The target is a VOC domain-containing protein from Rhizobium.

Target sequence: MNAAGIGRIILYAHDVDAMVAFYAHHFGFRARSVLGEAMTELTPVEGGTVLLIQKAGDGLTHGQSILELVFDVVDVDDFVTRATERGLAFSPVVQAEGYRYARTTDPNGNTISVSSRAFMPR

Starting minibinder sequence: MPKFNYPIELADKVEAVMNEFIKKGKVYTFILEEGEESVDVTVIGNEPLTEEEAKELKKEIDEAIKNL

Co-folded model of the target and the binder:
């Protein structure tokens, strides 16, 4: 018996439109929302985990998450260069053992990163 | 980022066309927002679209919808 994969992650947002635009514009999610529905669905163009953006409720306290979304990219430096051209600043690229990574924040203050670790030689 | 408006009954067709355009490399991605009587599609290109490119893209989307 195999474990089920993570199919969806819910991100609670204080500004839903800003969060949707951020992930669509900088990470290539396509998005669909329906008037009256609580969640906007962000689907990665090439498949993978769906992000659901939902407005944070009054009783839901949002601090900085202890979770970090990591986007697998082959060439971190190229991604960061292109992201800068599109208006997203990353921290300086870090050289780890066999891979590179860089961090930024989304509009809700969540730390996210791009990393080449998934593509490093074994 | 150009935004186009369509009657709500076309929402699924607009989505299908946009998905096809992503596969063909014509657009990077899109944001679809269904309202009460209409749907807005915001198109995100691989590079910022000029006004002329947005006008041509609108024509291509409209033609593709007709062929569905």
């Amino acid at each position: 018996m195999n474990a089920a994969g993570i199919g969806r992650i819910i991100l609670y947002a204080h500004d839903v439109d800003a969060m949707v635009a951020f992930y669509a514009h900088h990470f290539g999610f396509r998005a669909r929302s329906v008037l009256g529905e609580a969640m906007t669905e962000l689907t990665p163009v090439e498949g993978g985990t769906v992000l659901l953006i939902q407005k944070a409720g009054d009783g839901l306290t949002h601090g900085q998450s202890i979770l970090e979304l990591v986007f697998d990219v082959v060439d971190v430096d190229d991604f960061v260069t292109r992201a800068t051209e599109r208006g997203l600043a990353f921290s300086p690229v870090v050289q780890a053992e066999g891979y590179r990574y860089a961090r930024t924040t989304d509009p809700n203050g969540n730390t996210i990163s791009v990393s080449s670790r998934a593509f490093m030689p074994r | 980022m150009p935004k186009f408006n369509y009657p709500i009954e076309l929402a699924d067709k607009v989505e299908a066309v946009m998905n096809e355009f992503i596969k063909k490399g014509k657009v990077y991605t899109f944001i679809l927002e269904e309202g009460e009587e209409s749907v807005d599609v915001t198109v995100i290109g691989n590079e910022p679209l000029t006004e002329e490119e947005a006008k041509e893209l609108k024509k291509e989307i409209d033609e593709a919808i007709k062929n569905l």

All the structures and changes in binding described here came from computation, not from measurement.

The first design combined D12Y and E15R in the binder's first helix and gave a large predicted loss. Both original residues had formed salt bridges with target R32. The variant could not be placed reliably on the target, so its contacts are unknown. Removing both negative charges and bringing a positive one near that arginine plausibly turned attraction into repulsion. The starting sequence remained the parent.

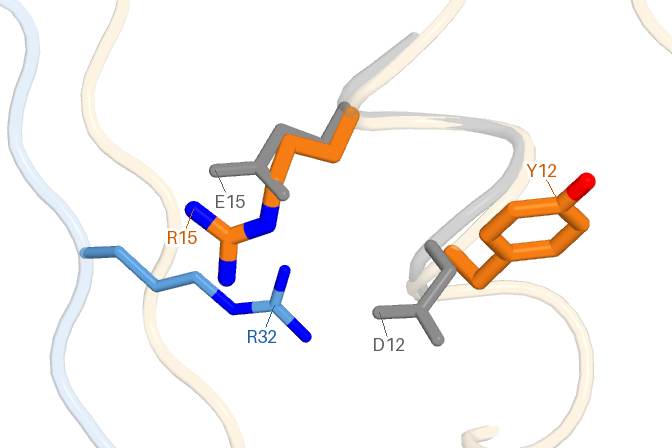
Binder swaps D12Y and E15R are laid onto the parent's pose near target R32, with old side chains in gray, new ones in orange and target residues in blue. Here and below, any dashes link polar atoms that lie close in one sampled model; the description keeps to bonds found in a majority of the models.

With E15F in the helix and F30Y in the second strand, the next design underperformed in silico. Binder F15 still lay against target R32 but could not form the glutamate's salt bridge. Binder Y30 behaved like the phenylalanine, resting on target R30 and hydrogen bonding to target A31 through its backbone. The lost charge pair was the likelier cost, even though binder I22 gained contact with target R30.

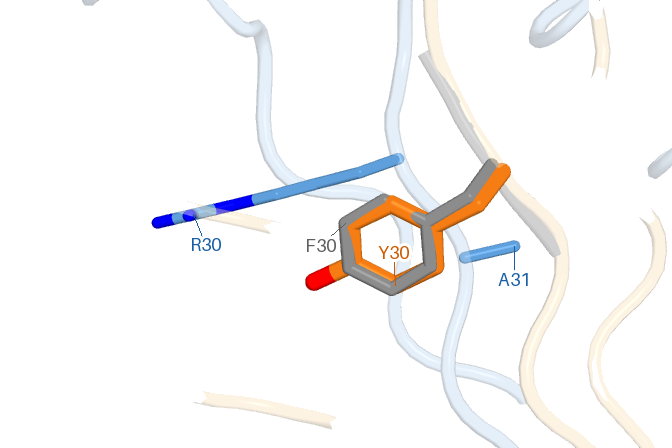
Binder swap F30Y is shown with target R30 and A31.

I31T, in the second strand, and G45N, in a loop, together reduced predicted binding. Binder I31 had covered a nonpolar patch formed by target V20, A24 and A31, which the smaller, more polar threonine only grazed. Binder N45 made no lasting contact, where the glycine had brushed target R86. Nearby, binder Y28 lost its hydrogen bond to target G28, and binder T29 came away from target A24. Poorer coverage of the patch probably contributed.

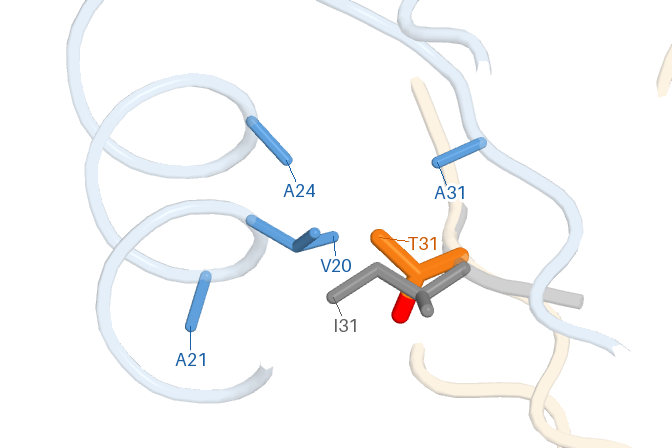
Binder swap I31T is shown with target V20, A21, A24 and A31.

The design carrying Y28M and L32F, both in the second strand, was inferior by the score. Binder Y28 had leaned on target G28 and hydrogen bonded to its backbone, whereas methionine made only glancing contacts in that area. Binder F32 kept the leucine's backbone bonds to target A31 and S33 and its contact with target R32. However, the binder's helix lost the D12 salt bridge and some packing by E15 and N19, perhaps because the larger ring crowded it.

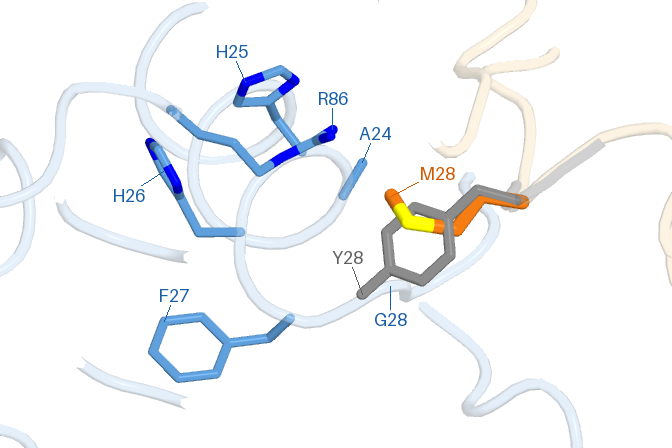
Binder swap Y28M is shown with target A24, H25, G28, R86 and neighboring residues.

Pairing E15A with I44T was expected to reduce affinity sharply. Alanine in the helix hardly reached target R32, so the salt bridge disappeared. In the binder's third strand, I44 had rested against target A24 and H25, and threonine replaced that packing with a hydrogen bond to H25. Binder N46 also lost its backbone bond to target R86. The new polar contact apparently could not make up for weakening separate parts of the interface.

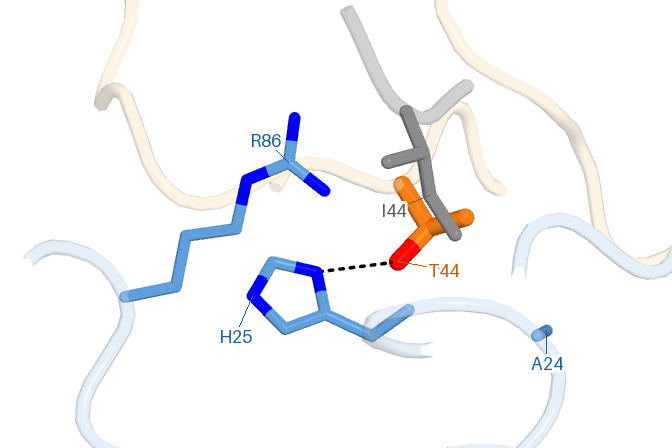
Binder swap I44T is shown with target A24, H25 and R86.

A large predicted loss also followed I22E and E34N. In the helix, binder E22 traded the isoleucine's contact with target V45 for a salt bridge with target R30. At the end of the second strand, binder E34 had formed a salt bridge with target R32, touched V34 and made backbone bonds to S33 and L35. Asparagine kept only a faint contact with L35. The whole binder shifted and the D12 salt bridge broke, so the new charge pair came with a much altered fit.

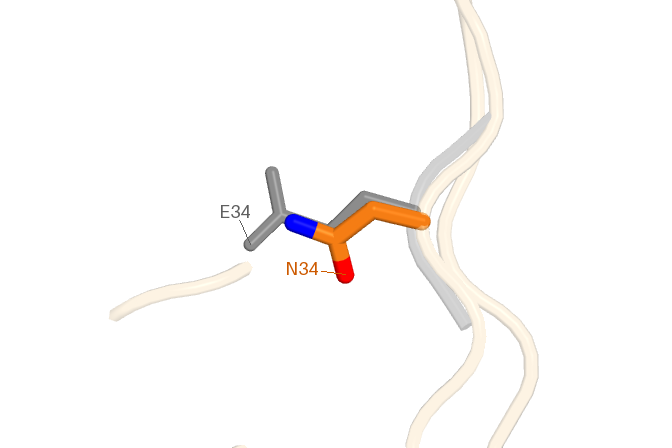
Binder swap E34N is shown with the old binder laid onto the new pose, and no target residue is close enough to be drawn.

The E15R and Y28Q design fell far below the parent in silico. No dependable complex emerged, leaving nothing to compare with binder E15's salt bridge to target R32 or binder Y28's contact with target G28. Both designs containing E15R had now behaved this way, consistent with repulsion between arginines, although each also carried another swap.

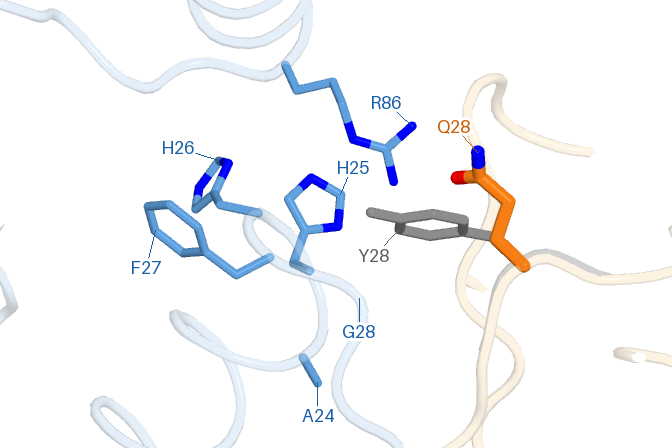
Binder swap Y28Q is laid onto the parent's pose near target H25, F27, G28 and R86.

E34I and N46H produced a predicted gain. Binder I34 gave up the salt bridge to target R32 but nestled against R32 and V34, keeping the backbone bonds to S33 and L35. Isoleucine favors strands and can cover the hydrocarbon stem of an arginine, which may explain its fit. In the loop, binder H46 retained the asparagine's backbone bond to target R86. Binder D12's salt bridge vanished, but so did an unfavorable approach of binder E33 to target D17. This design became the parent.

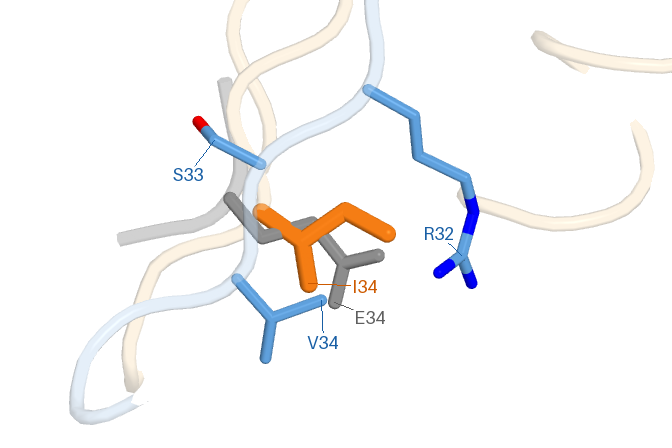
Binder swap E34I is shown with target R32, S33 and V34.

Adding Y28F and E33K, both in the second strand, improved predicted binding. Binder F28 stayed against target G28 without the tyrosine's hydrogen bond, suggesting that the bond was dispensable. Binder E33 had only skimmed target S33, whereas lysine formed a salt bridge with target D17. That charge reversal was the more obvious explanation, though binder I22 also gained contact with target R30. Both swaps were carried forward in the new parent.

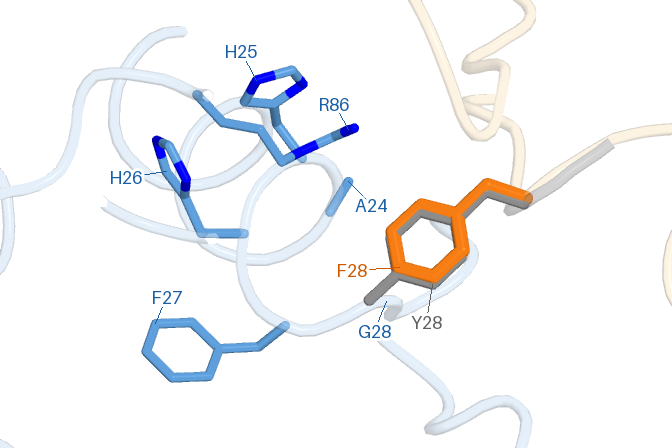
Binder swap Y28F is shown with target H25, F27, G28, R86 and neighboring residues.

The loop swaps G35K and H46R left predicted binding essentially unchanged. Binder K35, like the glycine, scarcely met target L35. Binder R46 made the same backbone bond to target R86 that histidine and asparagine had made, suggesting that the side chain mattered little there. Binder I34 lost contact with target R32 at no evident net cost, and the parent was retained.

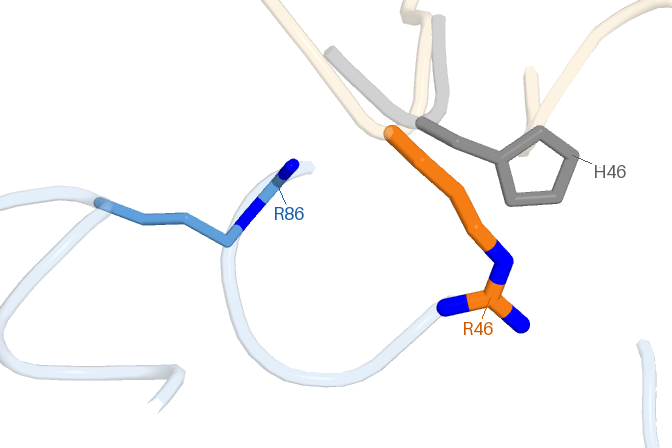
Binder swap H46R is shown with target R86.

F28N with I31Y was far inferior by the score. Binder N28 lost the ring's contact with target G28 and only brushed H25 and V45. Binder Y31 still touched target V20 and A31 and reached D17 with a hydrogen bond, but no longer covered A24. Binder H46 also lost its bond to target R86. A long aromatic side chain may fit this patch less snugly than a compact, branched one, though the missing ring at binder position 28 could share the blame.

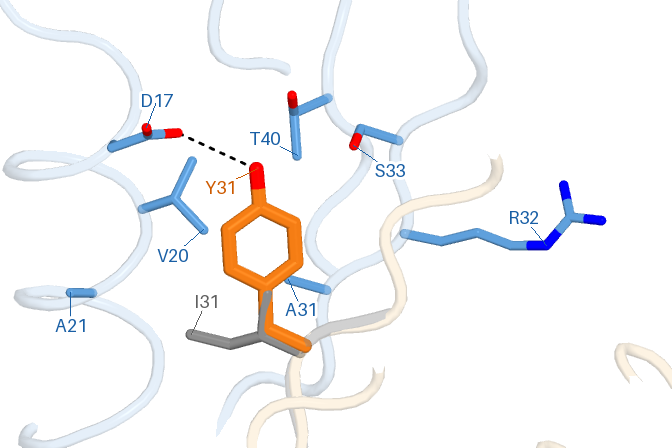
Binder swap I31Y is shown with target D17, V20, A31 and neighboring residues.

Combining I22H and I31T brought a steep predicted loss. Binder H22 preserved the isoleucine's contacts with target R30 and V45 and added a hydrogen bond to the backbone of G28. Binder T31 held on to target A31 but left V20 and A24, while binder L32 lost contact with target R32. As in the earlier I31T design, threonine seemed too small and polar for the patch.

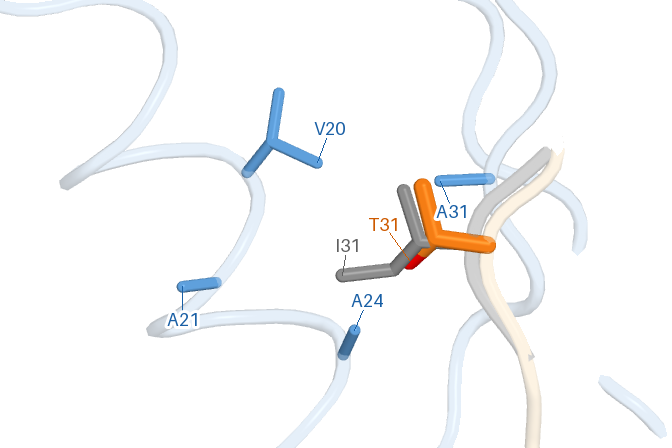
Binder swap I31T is shown against target V20, A21, A24 and A31.

The F28W and L32F design underperformed the parent in silico. Binder W28 spread beyond target G28 onto H25, H26, F27 and R86, and binder F32 kept the leucine's contacts. Elsewhere, however, binder I22, T29 and I34 lost their packing against target R30, A24 and R32, respectively. Extra bulk may have enlarged one contact at the expense of others. L32F had now accompanied lost packing in both designs that contained it.

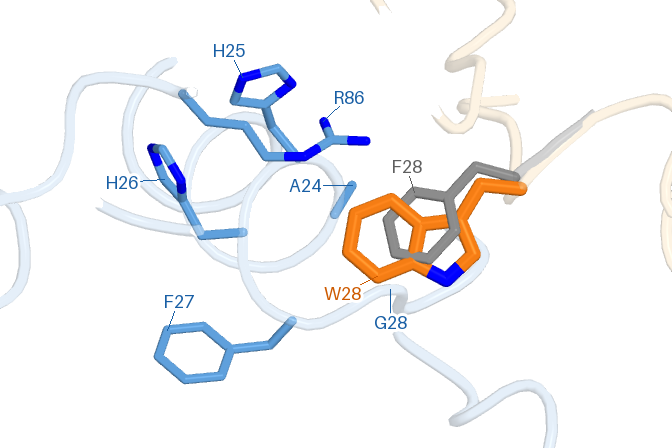
Binder swap F28W is shown with target H25, H26, F27, G28, R86 and neighboring residues.

T29L and I31Y together were expected to reduce affinity greatly. In the parent, binder T29 touched target A24 and F29 and hydrogen bonded to the backbone of F29 and R30, while binder I31 covered the adjacent nonpolar patch. The variant's placement was too uncertain to interpret. These side chains point from the same face of the strand, so enlarging both may have kept it from approaching the target.

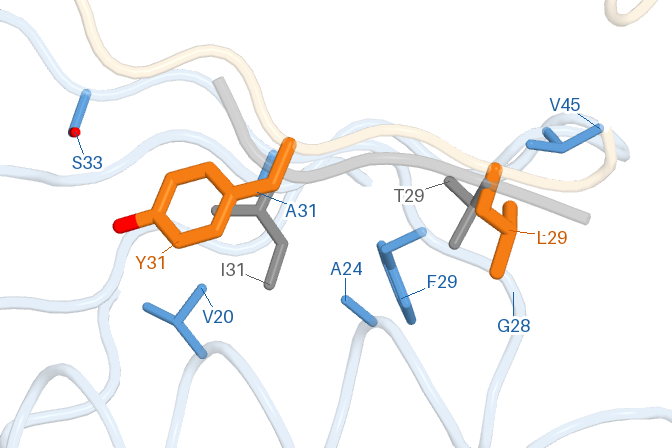
Binder swaps T29L and I31Y are shown with target V20, A24, G28, F29, A31 and nearby residues.

With T29A and F30Y, the design outperformed the parent in silico. Binder A29 surrendered the threonine's hydrogen bonds and sat against target G28. Binder Y30 kept its contact with target R30 and backbone bond to A31, and added a backbone bond to F29. Binder M1, F28 and G45 gained contacts with target H25, F27 and R86, respectively. F30Y had not added that backbone bond when paired with E15F, so the smaller alanine may have let the strands close together. This design became the parent.

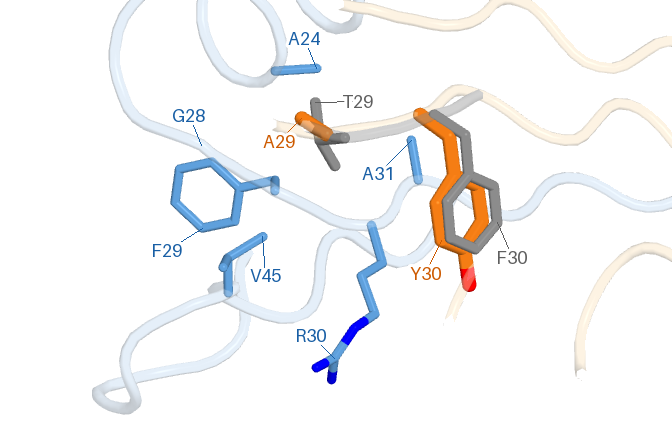
Binder swaps T29A and F30Y are shown with target A24, G28, F29, R30, A31 and V45.

Predicted binding was greatly reduced by E15I and E47Y. Binder E15 in the helix and E47 in a loop had formed salt bridges with target R32 and R82, respectively, and neither replacement carried a charge. No trustworthy pose was obtained, so the loss of these electrostatic anchors is only a likely explanation.

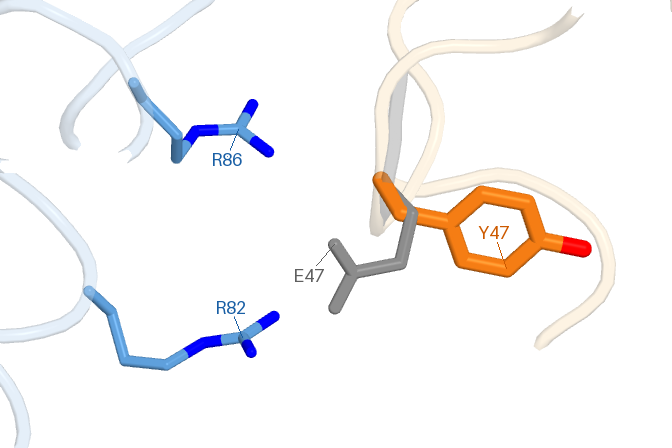
Binder swap E47Y is laid onto the parent's pose near target R82 and R86.

F28R and G45S made no appreciable difference by the score. Binder R28 exchanged the ring's contacts with target F27 and G28 for a hydrogen bond to the backbone of H25 and packing against R86, despite their like charges. Binder S45 lost the glycine's backbone bond to target R86, and binder Y30 and H46 lost their backbone bonds to target F29 and R86. The contacts do not readily explain the even outcome. The parent was kept.

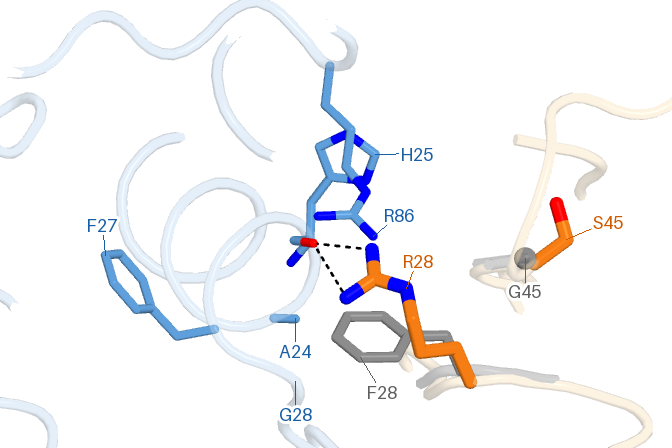
Binder swaps F28R and G45S are shown with target A24, H25, F27, G28 and R86.

The best design overall carried Y28F, T29A, F30Y, E33K, E34I and N46H. It was far superior to the start by the score, and its interface was predicted with confidence.

Final sequence: MPKFNYPIELADKVEAVMNEFIKKGKVFAYILKIGEESVDVTVIGHEPLTEEEAKELKKEIDEAIKNL

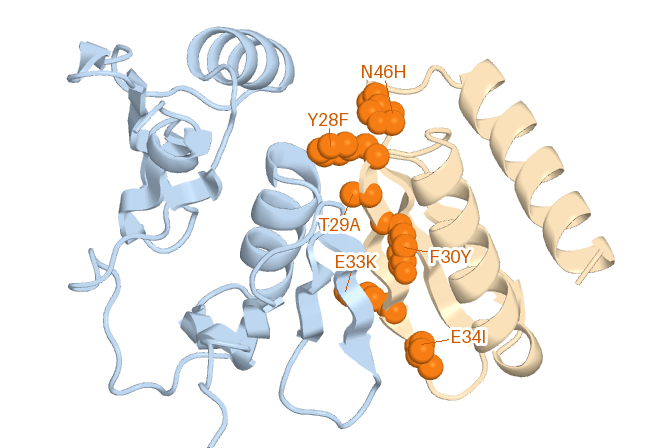
The final complex is shown with the target in pale blue, the binder in pale orange and the side chains that differ from the start as orange spheres.

The predictions favor a binder whose second strand pairs with the target's strand, through backbone bonds from binder positions 30, 32 and 34 to target F29, A31, S33 and L35. Along that strand, they favor a small residue at 29, tyrosine at 30 beside target R30, leucine at 32, and isoleucine at 34 against target R32 and V34. Compact hydrophobic side chains at binder 31 and 44 suit the surface formed by target V20, A21, A24, H25 and A31, and another at binder 22 suits target R30 and V45. Phenylalanine fits binder 28, though arginine was tolerated in one pairing.

Around this core, the predictions favor complementary charges: binder E15 for target R32, K33 for D17, and E47 for R82. The side chains at binder loop positions 35 and 46 appear more forgiving. Since every swap was tested with a partner, these preferences remain inferences. The predictions argue against removing or reversing the charge at binder 15, placing polar residues at 22, 31 or 44, and adding bulk at 29, 31 or 32, even when a swap offers a new hydrogen bond or salt bridge.